# Mutating a nanobody against a Dabb family protein

The target was a Dabb family protein from Eubacteriales, possibly a single domain of it.

Target sequence: MMITHVVFFKMKSEALGKTGNENAQELAEKFQKISEKIPGVISTETGHNYNREERFYDMCLNQKFESKEALEKYLVHPLHLKVREFVFQVIDHRIVVDYEFH

Starting nanobody (VHH), numbered sequentially along the chain: EVQLVESGGGLVQAGGSLRLSCAASGFTFQIDVFYWYRQAPGKEREWVAAIARKKYKAYADSVKGRFTISRDNSKNTVYLQMNSLKPEDTAVYYCNVVDKLSPPDDGKYWGQGTQVTVSS

The two are predicted to dock like this:
């Protein structure tokens, strides 16, 4: 059973001397880069919300994994942990959906 | 109510050992990943170790070979065995969890911390 991992991010309006939009772009790039290097990641798609009102989320991450085991290894991988440190500095909050597919 | 409670810190000589614990309570589901972080005075909080539900582990380079992370899934508890301690390991140690919560509590749970002081 493969896994789809979906995350919606709400960015801080400003962090690390950059706007929320600038940090969202950098975050998307970081996820794309580590996905190329971590085994078991089938695909990684990112999207920026063209609706910019406060009530909307800012960015979506959609990743597919070979298995639940692949997702768990990804979550503790050193490259992902570096991205997670950046996430904590730049986001307000996130929501996550994980589901199985074949 | 969600809580994380760290324990096991103390004062120890360089070369000594300590075992930290962090008990997670108030969660209605099994924790996916436990993290250990530490913060020395005047420094930013830094990542130390992580352990997933199926016990896959990762460590910061500065602690590899000296620290061992483990967990007891039945108790939602994570442990950090710290051996060959050095003065640079002196910090407040925090546990942190990632879970699949709905907003606004999207996995930003931190404990109060436990102080580790390593004397030379």
């Amino acid at each position: 059973m493969m896994i789809t991992h979906v995350v919606f991010f709400k960015m801080k309006s400003e962090a690390l001397g950059k706007t929320g939009n600038e940090n969202a772009q950098e975050l998307a790039e970081k996820f794309q880069k580590i996905s190329e290097k971590i085994p078991g990641v089938i695909s990684t798609e990112t999207g920026h919300n063209y609706n910019r009102e406060e009530r909307f989320y800012d960015m979506c991450l959609n990743q597919k994994f070979e298995s639940k085991e692949a997702l768990e290894k990804y979550l503790v991988h050193p490259l992902h942990l570096k991205v997670r440190e950046f996430v904590f500095q730049v986001i307000d909050h996130r929501i996550v959906v994980d589901y199985e597919f074949h | 109510e969600v809580q994380l409670v760290e324990s096991g810190g103390g004062l120890v000589q360089a070369g000594g050992s300590l075992r930290l614990s962090c008990a997670a309570s108030g969660f209605t589901f099994q924790i996916d990943v436990f993290y250990w972080y530490r913060q020395a005075p005047g420094k930013e909080r830094e990542w130390v170790a992580a352990i997933a539900r199926k016990k896959y582990k990762a460590y910061a380079d500065s602690v590899k070979g000296r620290f061992t992370i483990s967990r007891d899934n039945s108790k939602n508890t994570v442990y950090l065995q710290m051996n060959s301690l050095k003065p640079e390991d002196t910090a407040v140690y925090y546990c942190n969890v990632v879970d699949k919560l709905s907003p606004p509590d999207d996995g930003k749970y931190w404990g109060q911390g436990t102080q580790v002081t390593v004397s030379s």

Every structure and binding outcome described here was computed, and none was measured.

## Round 1: V33G+A52S+D106E

When V33G+A52S+D106E was introduced into the starting design, predicted binding weakened. Binder V33 had rested against target L75 and V76, A52 against target E72, and D106 had only grazed target I91 and H93. The variant could not be placed reliably on the target. Removing the valine's hydrophobic side chain may have hurt, but the mutations were not separated.

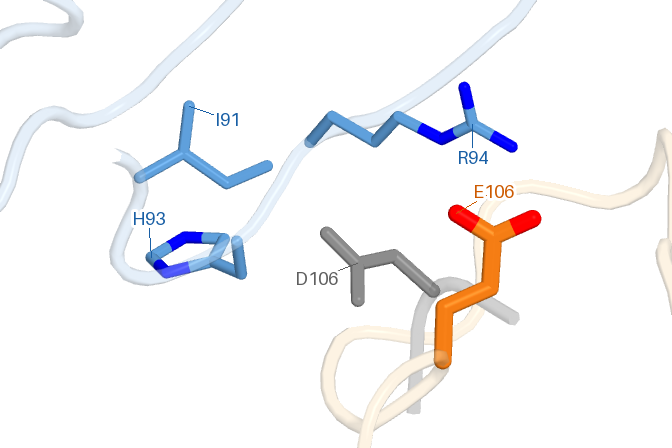
D106E near target I91, H93 and R94, with the variant laid onto the earlier pose (old side chain gray, new one orange, target residues blue). Only one of the repeated predictions is pictured each time, with dashes for its possible hydrogen bonds; only those that persist from model to model count as bonds in the text.

## Round 2: I51L+A58G+L101P

The CDR2 and CDR3 mutations I51L+A58G+L101P lowered predicted binding. Binder A58 had sat against target V76, which I51 only brushed, while L101 had no consistent contact. No dependable pose emerged. Glycine removes a methyl group and proline constrains the backbone, so either lost packing or altered loop shape could have contributed.

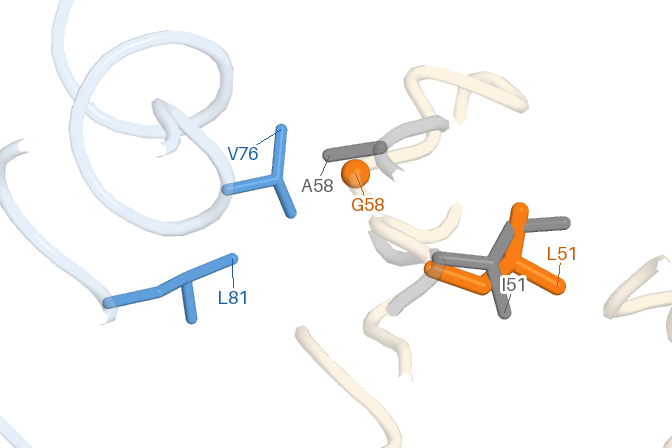
A58G and I51L beside target V76 and L81.

## Round 3: Y56R

The short version for Y56R: likely worse binding. The binder's tyrosine had lain across target E69, E72 and K73, and with arginine the complex became uncertain. A positive charge might seem suited to those glutamates, but it would also lie near K73, and a flexible, charged side chain may cover this helix surface poorly.

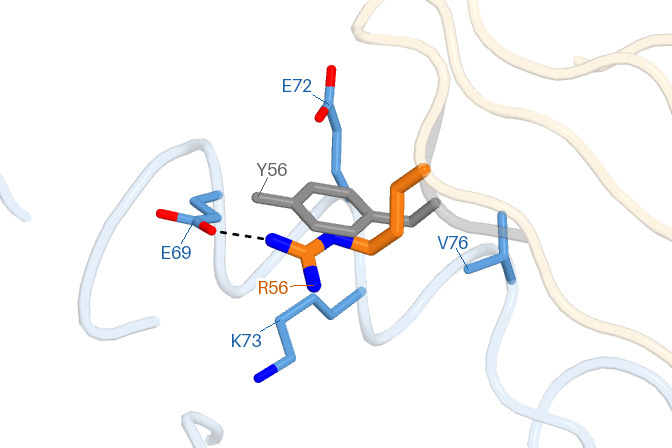
Y56R beside target E69, E72, K73 and V76.

## Round 4: I51P+N96S+S102L

With I51P+N96S+S102L in place, modelled binding weakened. Binder N96 had hydrogen-bonded to target R84, I51 had skimmed target V76, and S102 had no lasting contact. The variant lacked a trustworthy pose. Serine may be too short to reach R84, and proline could disturb the strand leading into CDR2, though neither idea was tested alone.

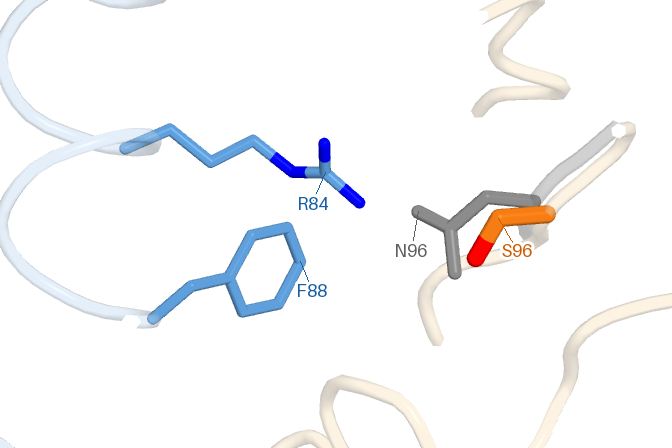
N96S near target R84 and F88, with the variant laid onto the earlier pose.

## Round 5: Y35N+D106P+G107Y

The CDR1 and CDR3 mutations Y35N+D106P+G107Y reduced predicted binding. Binder Y35 had packed against target L81 and R84 and hydrogen-bonded to R84 and the backbone of L75. Binder D106 and G107 had made little or no steady contact. No convincing complex formed in the prediction. Asparagine lacks tyrosine's ring and reach, making it a plausible culprit, although the CDR3 backbone may also have changed.

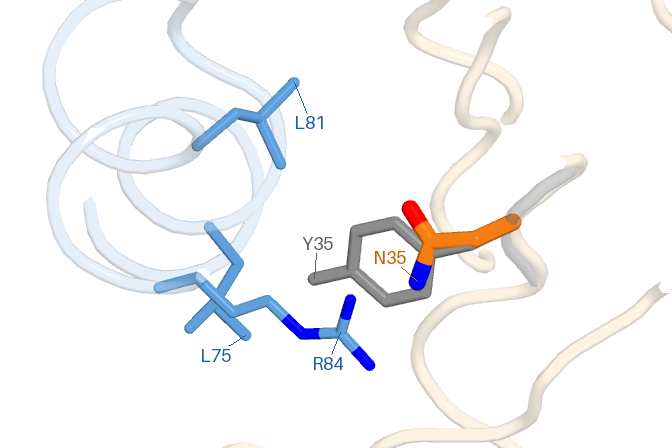
Y35N near target L75, L81 and R84, with the variant laid onto the earlier pose.

## Round 6: R53K+Y56L+P104G

For R53K+Y56L+P104G, the likely result was worse binding. Binder R53 had formed a salt bridge with target E72, Y56 had covered target E69, E72 and K73, and P104 had lightly touched target H93. The variant's position was too uncertain to assign new contacts or blame one mutation. The starting design remained the current lead.

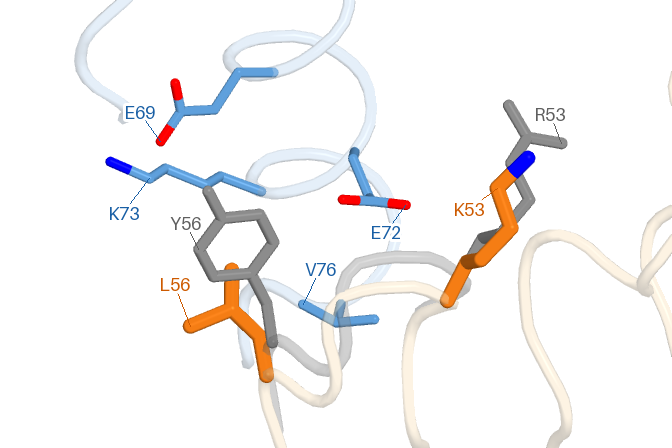
Y56L and R53K beside target E69, E72, K73 and V76.

## Round 7: V98D

When V98D was introduced into the current lead, predicted binding improved. The CDR3 valine had only just reached target R84 and R94, whereas aspartate formed salt bridges with both. Placing a carboxylate between a helix arginine and a strand arginine probably explains the gain, since valine could offer them neither charge nor hydrogen bonds. V98D was carried forward.

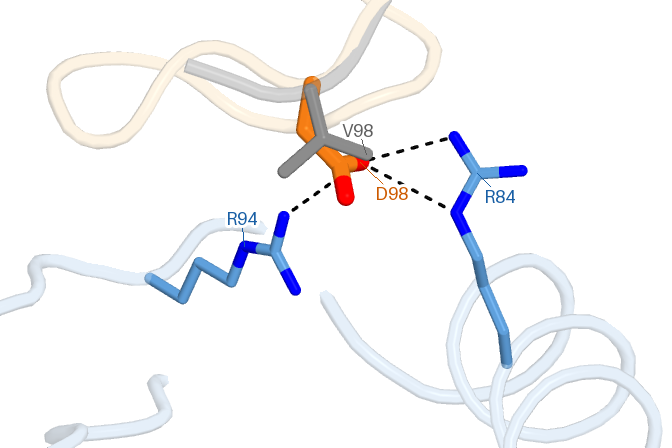
V98D beside target R84 and R94.

## Round 8: Y35K+R53K+Y56K

The CDR1 and CDR2 mutations Y35K+R53K+Y56K sharply weakened predicted binding. In the current lead, Y35 packed against target L81 and R84, R53 grazed target E72, and Y56 lay over target E69, E72 and K73, with a hydrogen bond to E69. The variant had no reliable pose. Replacing the rings with lysines may have both cost packing and put positive charges beside target R84 and K73.

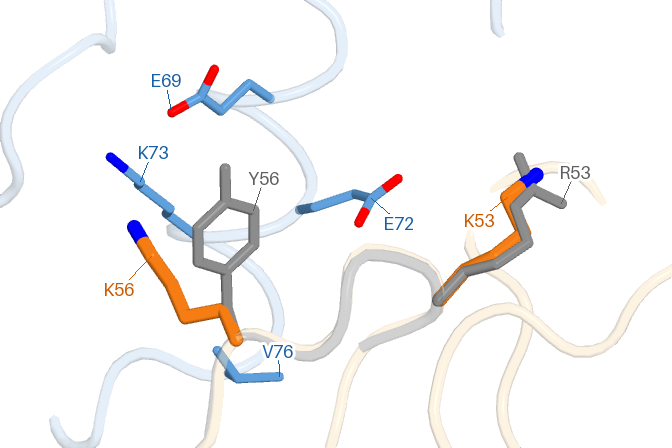
Y56K and R53K near target E69, E72, K73 and V76, with the variant laid onto the earlier pose.

## Round 9: D106N

The short version for D106N: likely no change in binding. Neither aspartate nor asparagine at this CDR3 position kept a consistent contact, so removing the charge apparently mattered little. Elsewhere, binder D32 came close to the like-charged target D98. The mutation was not kept in this round.

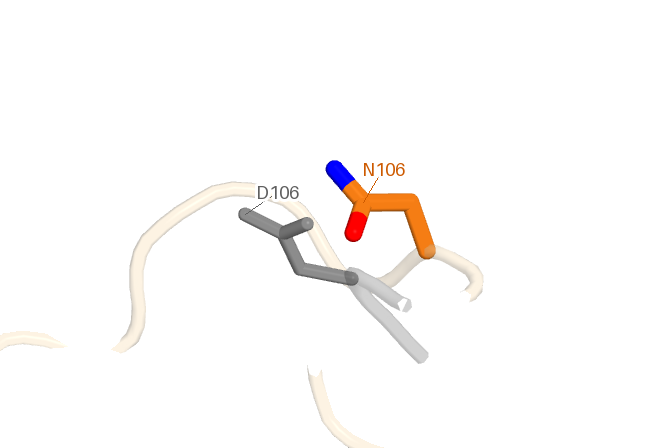
D106N, with no target residue close enough to be drawn.

## Round 10: Y56V+A58N+K100E

Adding Y56V+A58N+K100E to the current lead improved modelled binding. Binder V56 still packed against target E72 and K73 but gave up the tyrosine's contacts with E69. Binder N58 retained alanine's packing on target V76 and added a hydrogen bond to its backbone, while binder V33 lost contact with V76.

In CDR3, K100 had touched target V96 and formed a salt bridge with target D98, whereas E100 only brushed target R94, I95 and V96. The new hydrogen bond, or extra negative charge near R94, may have outweighed the losses. All three mutations were carried forward, their individual effects unresolved.

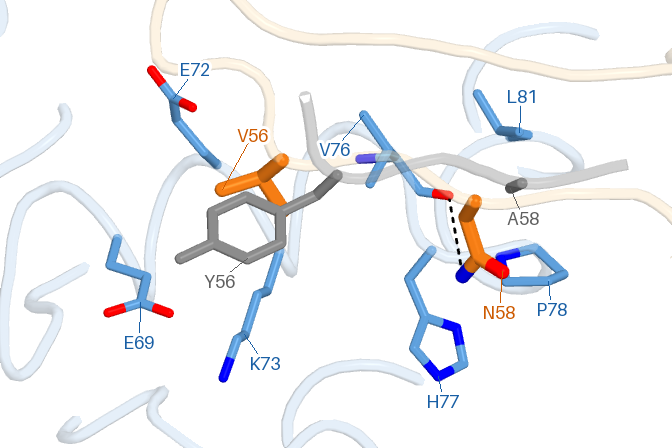
Y56V and A58N beside target E69, E72, K73, V76, H77, P78 and L81.

## Round 11: D98Y+L101Y+P103Y

The CDR3 mutations D98Y+L101Y+P103Y weakened predicted binding. Binder Y98 packed against target L75 and R94 in place of the aspartate's salt bridges. Binder L101 had grazed target R94 and P103 had rested on target H93, but neither replacement held a contact. The pose shifted, and binder Y35 lost a hydrogen bond to target R84. Aromatic bulk apparently did not make up for the lost charge pairing.

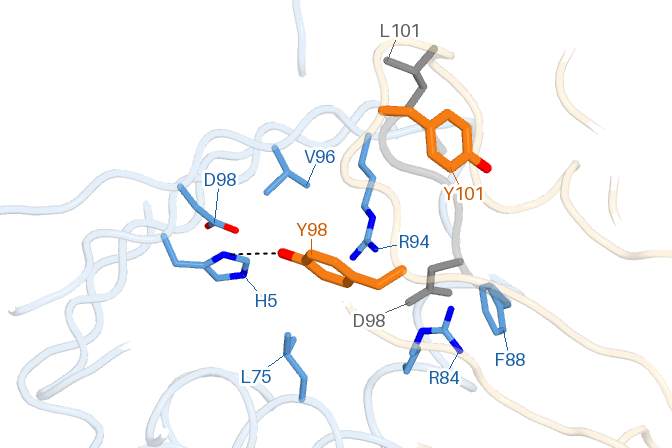
D98Y and L101Y near target H5, L75, R84, F88, R94, V96 and D98.

## Round 12: D98Q

For D98Q, the likely result was worse binding. The binder's glutamine lay against target R94, but the salt bridges to R84 and R94 were gone. This single mutation suggested that a neutral polar group could not stand in for the short, charged aspartate.

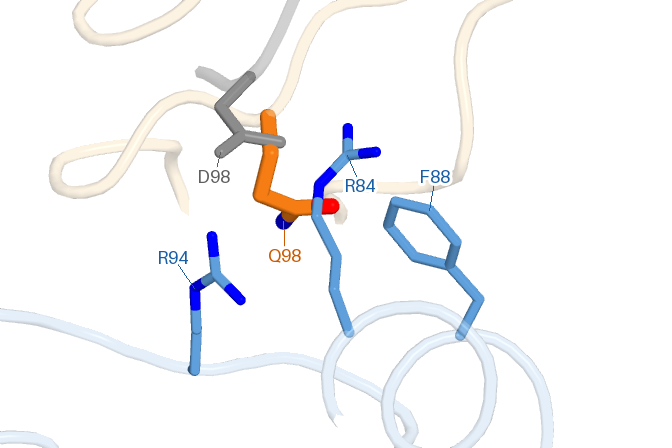
D98Q beside target R84, F88 and R94.

## Round 13: D98E+L101I+S102Y

When D98E+L101I+S102Y was introduced into the current lead, predicted binding weakened. Binder E98 preserved the salt bridges to target R84 and R94. Binder I101 skimmed target R94, as leucine had, and also I95. Binder Y102 lost serine's packing on target H93 and only grazed R94. That loss, or a poorer fit of the longer glutamate, may have been responsible; keeping the salt bridges was not sufficient.

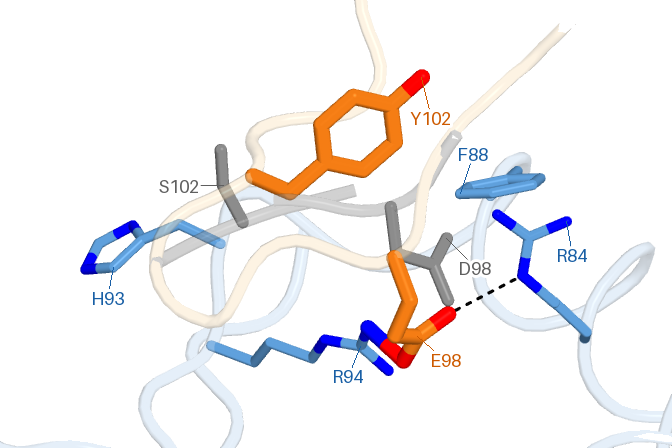
D98E and S102Y beside target R84, F88, H93 and R94.

## Round 14: N58P+D98E+L101V

The CDR2 and CDR3 mutations N58P+D98E+L101V greatly reduced predicted binding. Binder N58 had packed and hydrogen-bonded at target V76, D98 had bridged target R84 and R94, and L101 had brushed R94. No credible pose was found. Glutamate had kept the bridges in round 13, which cast suspicion on proline, a residue that lacks asparagine's side-chain amide and could distort CDR2.

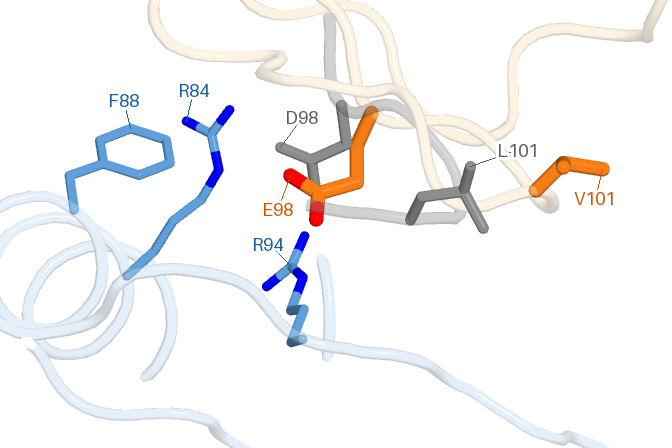
D98E and L101V near target R84, F88 and R94, with the variant laid onto the earlier pose.

## Round 15: R53K+K54S+D106N

The short version for R53K+K54S+D106N: likely better binding. Binder S54 kept the backbone hydrogen bond to target E72 and replaced lysine's packing with a further hydrogen bond to it. Binder K53 only grazed E72, as arginine had, and position 106 still had no stable contact. Hydrogen bonds from binder Y35 to target R84 and from binder N58 to the target V76 backbone dropped out.

Since D106N alone had been neutral in an earlier lead, the serine hydroxyl was a plausible source of the gain, but it was not isolated. All three mutations joined the current lead.

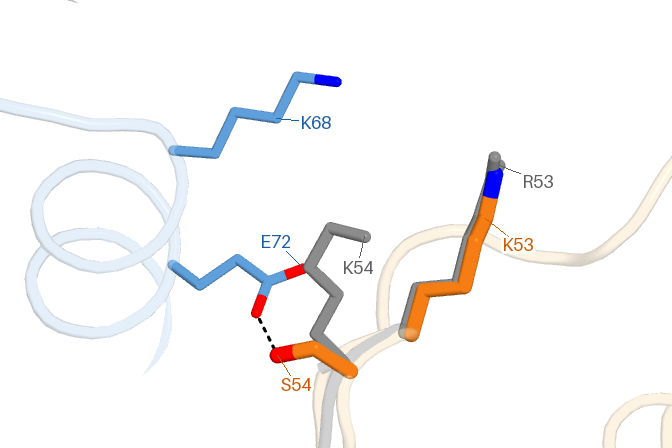
K54S and R53K beside target K68 and E72.

## Round 16: D99A

With D99A introduced into the current lead, predicted binding improved greatly. Neither aspartate nor alanine at this CDR3 position touched the target consistently, but the neighbours gained contacts. Binder D98 packed against target F88, and binder E100 formed a salt bridge with target R94 and packed against V96. Removing the middle charge from a run of acidic residues may have eased repulsion and let the loop settle. D99A was kept.

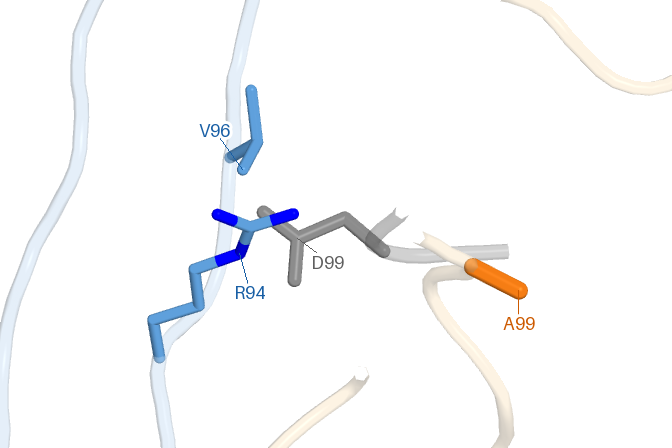
D99A near target R94 and V96.

## The resulting design

The best design carried R53K+K54S+Y56V+A58N+V98D+D99A+K100E+D106N. It had a confidently modelled interface and was predicted to bind far better than the starting nanobody.

Final sequence: EVQLVESGGGLVQAGGSLRLSCAASGFTFQIDVFYWYRQAPGKEREWVAAIAKSKVKNYADSVKGRFTISRDNSKNTVYLQMNSLKPEDTAVYYCNVDAELSPPDNGKYWGQGTQVTVSS

In this model, binder N58 again hydrogen-bonded to the target V76 backbone. Binder N106, previously without steady contacts, hydrogen-bonded to the backbones of target F88 and I91, and its own backbone paired with that of target D92.

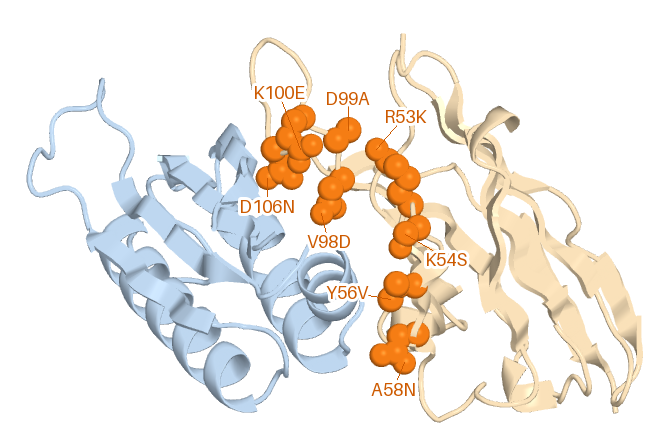
The whole final complex, with the target pale blue, the binder pale orange and side chains that differ from the start as orange spheres.

## What this target wants from a binder

The predictions favor acidic and hydrogen-bonding groups around target R84 and R94. Aspartate at binder position 98 paired with both, E100 joined it at R94, and Y37 and N96 hydrogen-bonded to R84, with Y37 also reaching target E85. Between the acids, position 99 favored small, uncharged alanine over aspartate.

The models also favor covering the target's hydrophobic residues: binder V33 on L75, A50 on V76, Y35 and W47 on L81, and P104 on I95. Along the target's E72 to V76 stretch, they favor compact side chains, with A52 and V56 for packing and S54 and N58 for hydrogen bonds, although these were never tested singly.

The clearest things to avoid, by prediction, are arginine at binder position 56 and valine or glutamine at 98. Evidence from combined mutations also argues, less firmly, against replacing Y35 with asparagine or lysine, putting glycine at 33 or 58, putting proline at 51 or 58, and loading CDR3 with tyrosines.